# Fitting a minibinder to an acidic site on a CdiI protein

How do you cover a surface where carboxylates sit beside aromatic rings and a leucine? The nonpolar groups benefit from burial, but any charge taken out of water needs a partner. That is the problem posed by our target, a CdiI immunity protein domain-containing protein from Aquimarina.

Here is the target: MLEVKYPFLFQFLTGYFSSADLDNLNDQEVVKSFFSENPFDIINQTQKELNIIIEDTSILAEIGIEANKYFRDDDETISWVKSIAQSFTNELS

And here is the starting minibinder, 65 residues long: MPELTPRQQRHVRILAKFRIYFPGEPQKPPLVILRRLRRHYSPEEVEAIISLAREEVEEYRRRNQ

Folding the sequences together gives this model.
């Protein structure tokens, strides 16, 4: 389960992405909100899990469910995760 | 009892998961969810979501005793 294996990523996806449609936030606005509201150690651990999870094919289907995103397949999921990881890199720079 | 929308049901499940898998100190993500829900739903609807999440936690704990 995502919540057990990737607890920081689970918290980020469910807390910030799954509810984002209520406020009509795009992905960049979600990431900025997360950065503004959370300490660096939480952000850093979430980034580490984002970078690792693309190699864990058994768990990828859970990412869309918890982020409230539809992905056609694992390749689309991986592309999205990489785009979010890039947004983390951009905010940290 | 009005039927919950799929979005409302998703948040019931998520709030329950936080209480099951992240017990202890208050976590930021549930507070973000609740803040957003309160902006968009009536107090009665929000309380229904919270109550159903609590029921889901109790059911989980009964199954896993």
């Amino acid at each position: 389960m995502l919540e057990v294996k990737y607890p920081f990523l689970f918290q980020f996806l469910t807390g910030y992405f799954s509810s984002a449609d209520l406020d009509n936030l795009n992905d960049q606005e979600v990431v900025k909100s997360f950065f503004s509201e959370n300490p660096f150690d939480i952000i850093n651990q979430t980034q580490k899990e984002l970078n690792i999870i693309i190699e864990d094919t058994s768990i990828l289907a859970e990412i869309g469910i918890e982020a409230n995103k539809y992905f056609r397949d694992d390749d689309e999921t991986i592309s999205w995760v990489k785009s979010i990881a890039q947004s983390f890199t951009n905010e940290l720079s | 009892m009005p039927e919950l929308t799929p979005r409302q049901q998703r948040h019931v499940r998520i709030l329950a998961k936080f209480r099951i898998y992240f017990p202890g100190e208050p976590q930021k993500p549930p507070l973000v969810i609740l803040r957003r829900l309160r902006r968009h739903y009536s107090p009665e609807e929000v309380e229904a979501i919270i109550s159903l999440a609590r029921e889901e936690v109790e059911e989980y704990r009964r199954r896993n005793q």

The binder's first two helices face the site. We compare each mutant with the reference, meaning the best design so far. The structures and binding effects, however plausible, are predictions rather than measurements.

## F22Y and H40W

With F22Y and H40W, the binder is predicted to hold the target far less firmly. Its loop residue Phe22 rests against the target's Pro7, Phe10 and Gln11, while its His40, in helix 2, hydrogen-bonds to the target's Asp23 and Leu22 backbone. Either site may resist a larger side chain, but the mutant cannot be placed reliably, so we cannot tell which.

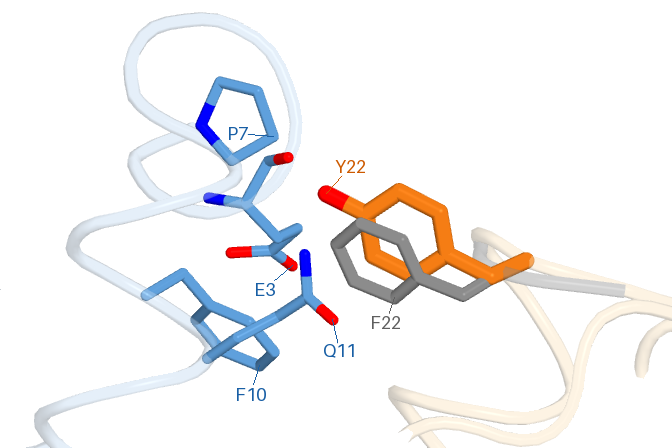
F22Y laid onto the reference pose, with the old side chain gray, the new one orange, and target residues Glu3, Pro7, Phe10 and Gln11 blue. In every panel, a dashed line is a polar contact in that particular model; a bond that most other predictions lack is treated as absent in the text.

## F18Y and E44A

For F18Y with E44A, the computed consequence is a gain in binding. In helix 1, Tyr18 keeps the phenylalanine's packing against the target's Phe10 and Gln11 and adds a hydrogen bond to Thr14. Binder position 44, in helix 3, has no lasting contact either way. The hydroxyl is the likelier explanation, though it is not tested alone. We carry both substitutions forward.

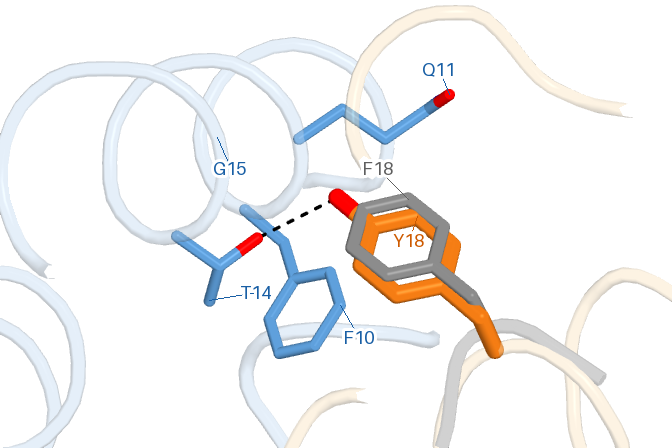
F18Y beside the target's Phe10, Gln11, Thr14 and Gly15.

## R7I

The R7I mutant is modelled as a much weaker binder than the reference. Arg7, in helix 1, forms a salt bridge with the target's Asp21 and leans on Leu22. Isoleucine does neither, and the binder's Arg10 also loses a hydrogen bond to the target's Ser18. Giving up these contacts with nothing in return probably accounts for the loss.

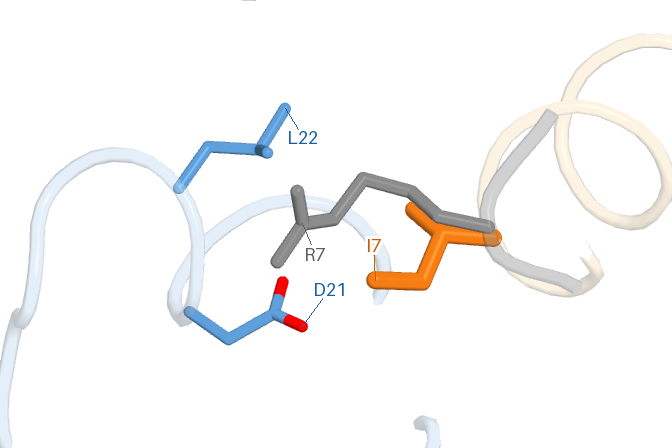
R7I with the target's Asp21 and Leu22.

## A16S

Predicted binding after A16S is far weaker. Neither side chain at this helix 1 position steadily touches the target, yet the interface shifts. The binder's Arg10 loses hydrogen bonds to the target's Ser18 and Asn68, and its Arg13 loses a salt bridge to the target's Glu66, while binder positions 11, 14 and 18 gain contacts. Serine favors helices less than alanine does, so it may alter how this helix sits.

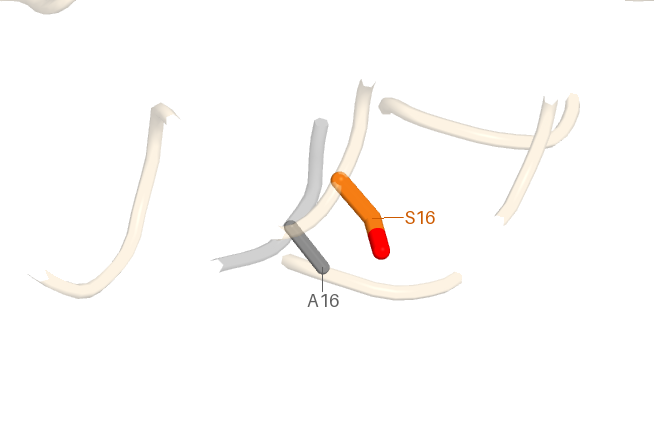
A16S, with no target residue near enough to draw.

## R10N

The R10N mutant is expected to keep roughly the reference's affinity. Arg10, in helix 1, hydrogen-bonds to the target's Ser18 and Asn68, whereas the shorter asparagine only grazes Ile65. Perhaps those bonds barely repay the cost of displacing water and immobilizing a long side chain. With no clear gain, Arg10 stays.

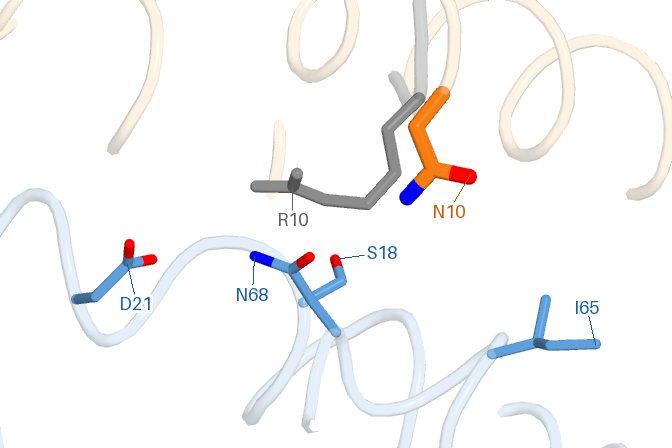
R10N among the target's Ser18, Asp21, Ile65 and Asn68.

## R35Y

With R35Y, the modelled binder holds the target much less firmly. Arg35, in helix 2, pairs with the target's Glu37, and a neutral tyrosine cannot replace that charge. The missing salt bridge is a reasonable suspect, although we have no trustworthy structure of the mutant complex.

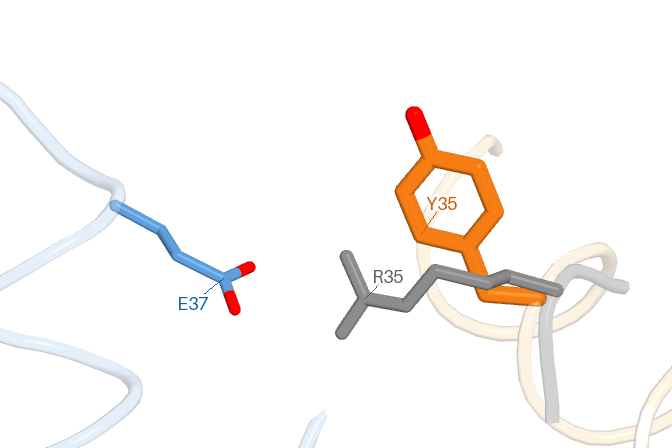
R35Y superimposed on the reference pose, near the target's Glu37.

## A16S and K28I

Combining A16S with K28I brings a large predicted loss. Lys28, in helix 2, lies against the target's Glu37 and hydrogen-bonds to its backbone, which an isoleucine side chain cannot do. The mutant's placement is uncertain, however, and A16S is already very costly alone, so we cannot blame Ile28.

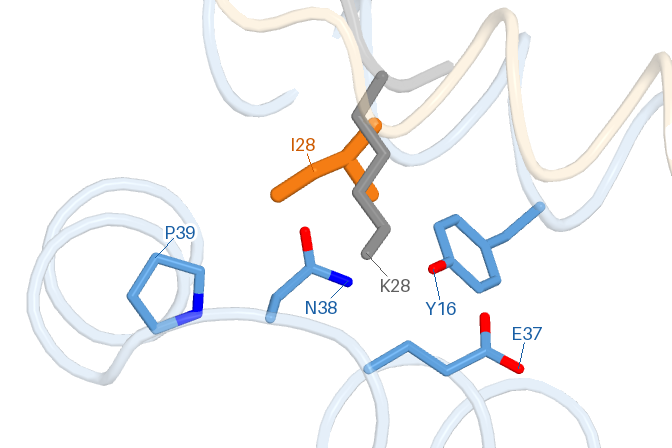
K28I with the target's Tyr16, Glu37, Asn38 and Pro39.

## Q27T, E58A and Y60W

The mutant carrying Q27T, E58A and Y60W is about level with the reference in computed binding. Loop position 27 only brushes the target's Gln11 before and after, and binder positions 58 and 60, in helix 3, stay off the interface. The binder's Arg36 gains a hydrogen bond to the target's Gly15 backbone without evident benefit. We keep none of these substitutions.

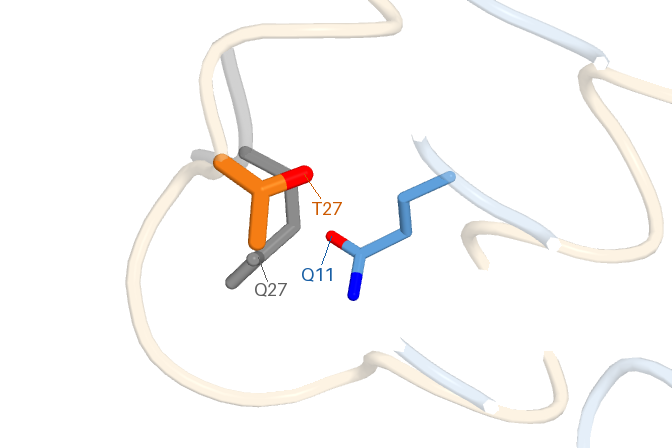
Q27T next to the target's Gln11.

## V57A

Binding after V57A is predicted to be stronger. Position 57 lies in helix 3, where neither valine nor alanine makes a lasting target contact, so the contacts do not explain this. Alanine's greater preference for helices might help the fold. Ala57 joins the reference.

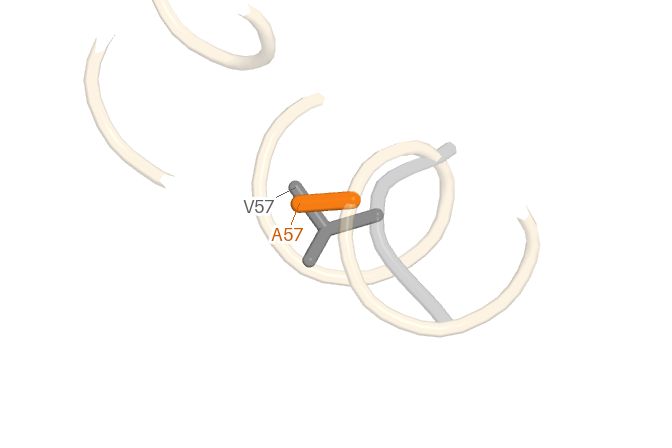
V57A, with no target residue close enough to show.

## R7D, H11F and L37M

The mutant with R7D, H11F and L37M is expected to gain affinity. In helix 1, His11 touches the target's Ser19, and Phe11 reaches Leu22 as well, a good partner for a nonpolar ring. Binder position 37, in helix 2, skims that leucine before and after.

Meanwhile, Asp7 gives up the arginine's contacts, the binder's Arg10 loses a salt bridge to the target's Asp21, and its Ile33 leaves the target's Thr14. Losing Arg7 is thus tolerable in this company, possibly because the new packing compensates. All three substitutions go forward, their contributions unresolved.

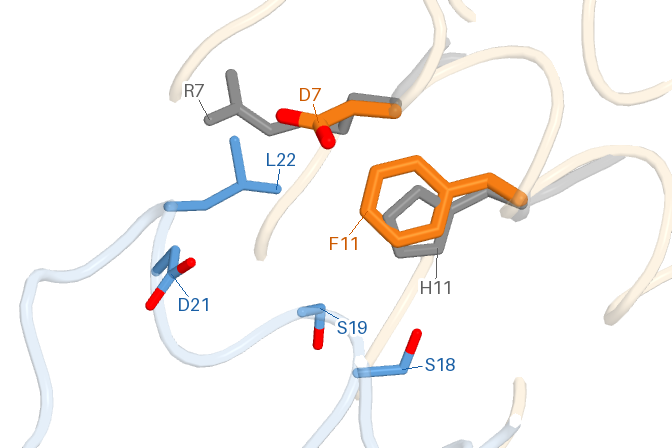
H11F and R7D with the target's Ser18, Ser19, Asp21 and Leu22.

## R10Y, F11P and I33V

With R10Y, F11P and I33V, the predicted grip is far looser, and no dependable complex emerges. Tyrosine replaces the arginine that bonds to the target's Ser18 and Asn68, and valine shortens a helix 2 side chain lying over the target's Gly15. Proline removes the Phe11 ring and a backbone hydrogen-bond donor within helix 1. That makes it the chief suspect, on chemical grounds alone.

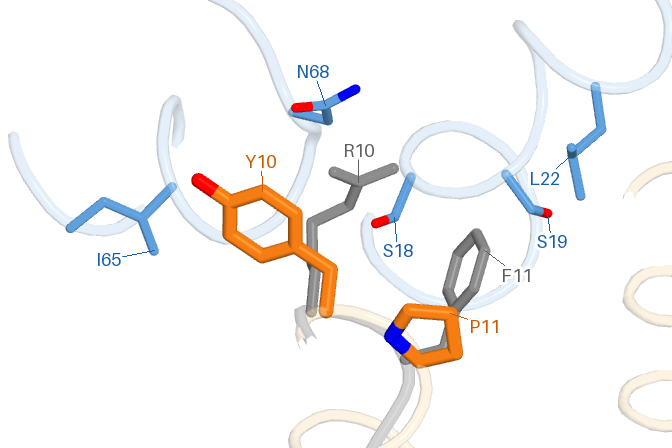
R10Y and F11P overlaid on the reference pose, with the target's Ser18, Ser19, Leu22 and Asn68.

## K17F, P29A and R36T

Together, K17F, P29A and R36T produce a large loss in computed binding. In the reference, the binder's Lys17 bridges the target's Glu3 and Glu66, its Pro29 meets the target's Gln11, and its Arg36 engages the target's Asp23, Ser19 and Tyr16 backbone. Removing positive charge from both helices plausibly leaves those acids unpartnered, but the mutant's geometry is too uncertain to confirm it.

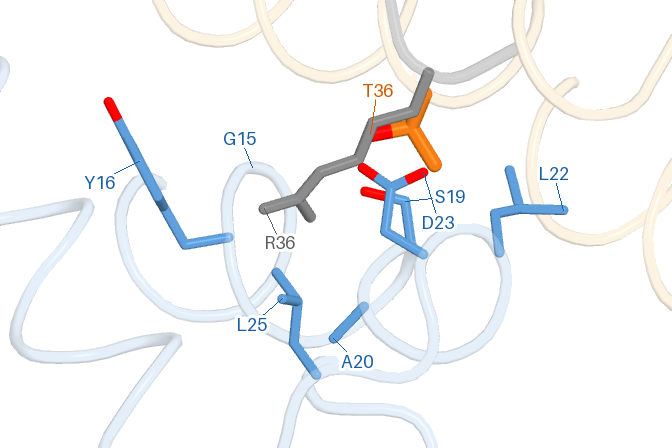
R36T set onto the reference pose, among target residues including Tyr16, Ser19 and Asp23.

## Q27T

The Q27T mutant is essentially no different from the reference in predicted binding. Glutamine and threonine both make only glancing contact with the target's Gln11, so this loop position seems to have little at stake in the exchange. Gln27 remains.

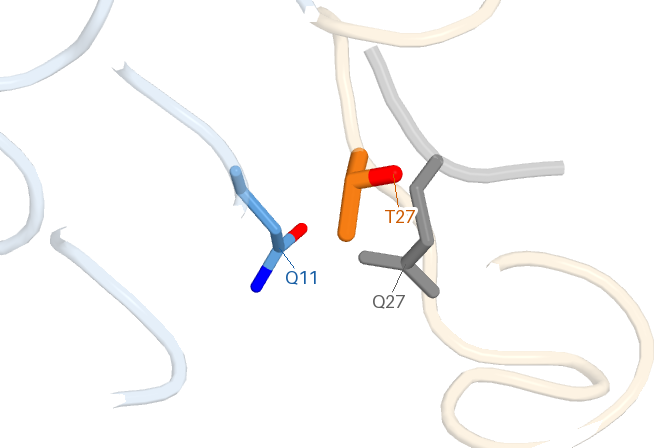
Q27T and the target's Gln11.

## R19K and M37L

Modelled binding after R19K and M37L is far weaker, conservative as both look. Position 19, in helix 1, has no steady target contact either way, and position 37 still just grazes the target's Leu22. Elsewhere, the binder's Tyr41 comes off that leucine, and its Asp7 now lies near the target's Asp21. Lost packing and charge repulsion could explain the result, but we cannot trace them to either substitution.

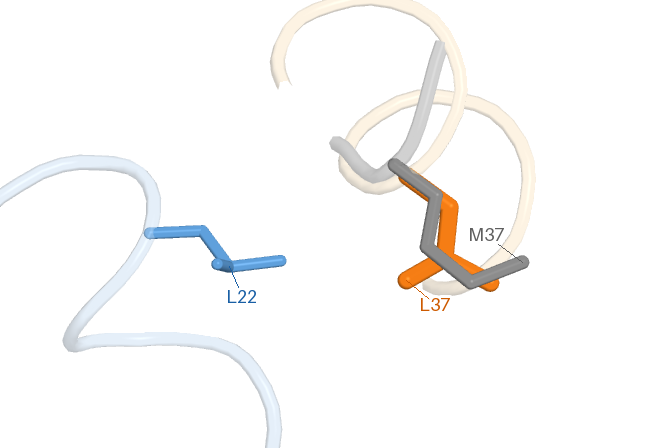
M37L beside the target's Leu22.

## D7R, K28I and P30Y

The mutant with D7R, K28I and P30Y is predicted to gain affinity. Arg7 recovers its contacts with the target's Asp21 and Leu22, and the binder's Arg10 again pairs with that aspartate. Ile28 trades the lysine's contacts with the target's Glu37 for packing against Asn38. Binder position 30, in helix 2, stays off the interface, though nearby Gln27 and Pro29 settle against the target's Gln11 and Tyr16, respectively. Restored charge pairing is an attractive explanation, but the gain belongs to the set, which we keep.

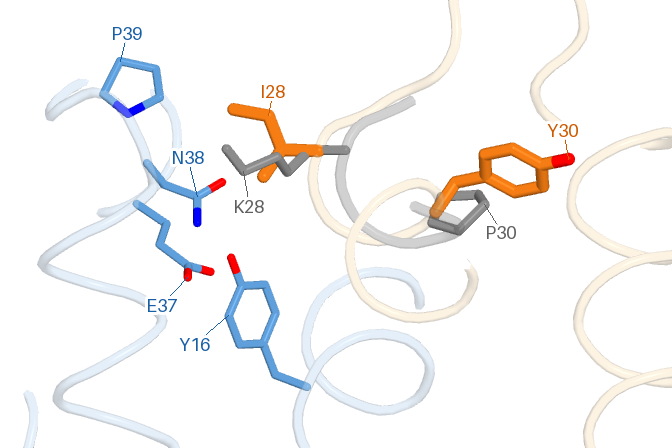
K28I and P30Y with the target's Tyr16, Glu37, Asn38 and Pro39.

## R7S, Q27R and R36E

With R7S, Q27R and R36E, the binder is expected to hold on far less firmly. Serine cannot form the Arg7 salt bridge, Arg27 replaces a glutamine now resting on the target's Gln11, and Glu36 puts negative charge where arginine pairs with the target's Asp23. Repulsion probably contributes, although no convincing bound arrangement is found. The reference stands.

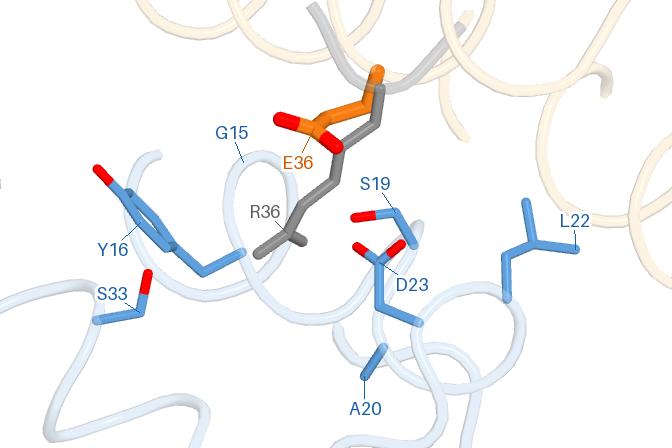
R36E mapped onto the reference pose, with target residues including Tyr16, Ser19 and Asp23.

## The resulting design

The best design overall carries H11F, F18Y, K28I, P30Y, L37M, E44A and V57A, and its predicted binding is far stronger than the starting design's.

Its sequence is: MPELTPRQQRFVRILAKYRIYFPGEPQIPYLVILRRMRRHYSPAEVEAIISLAREEAEEYRRRNQ

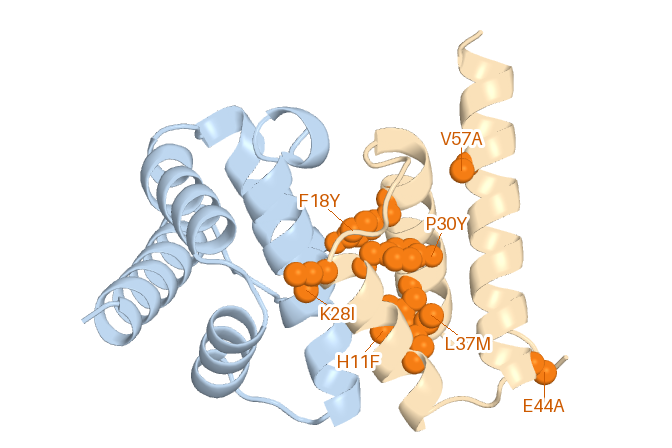
The final complex, with the target pale blue, the binder pale orange, and side chains that differ from the start as orange spheres.

## What this target wants

The predictions favor long, positively charged side chains facing the target's acids. In helix 1, Arg7 and Arg10 meet the target's Asp21, while Arg13 and Lys17 between them cover its Glu66 and Glu3. In helix 2, Arg35 meets the target's Glu37, while Arg36 and Arg39 meet its Asp23. Not all are indispensable: asparagine is tolerated at position 10, and one improved combination lacks Arg7.

The favored designs also supply aromatic packing. Binder Phe11 and Tyr41 cover the target's Leu22, with binder His40 bonding to its backbone. Binder Tyr18 and Phe22 cover the target's Phe10 and Gln11, and that tyrosine also bonds to the target's Thr14.

The models argue against serine at binder position 16, isoleucine at 7 and tyrosine at 35. From combined substitutions only, they also discourage proline at 11, stripping positive charge from 17 and 36, and enlarging 22 and 40. Finally, they favor alanine at 16 and 57, neither of which steadily touches the target, so the helices supporting the interface deserve attention too.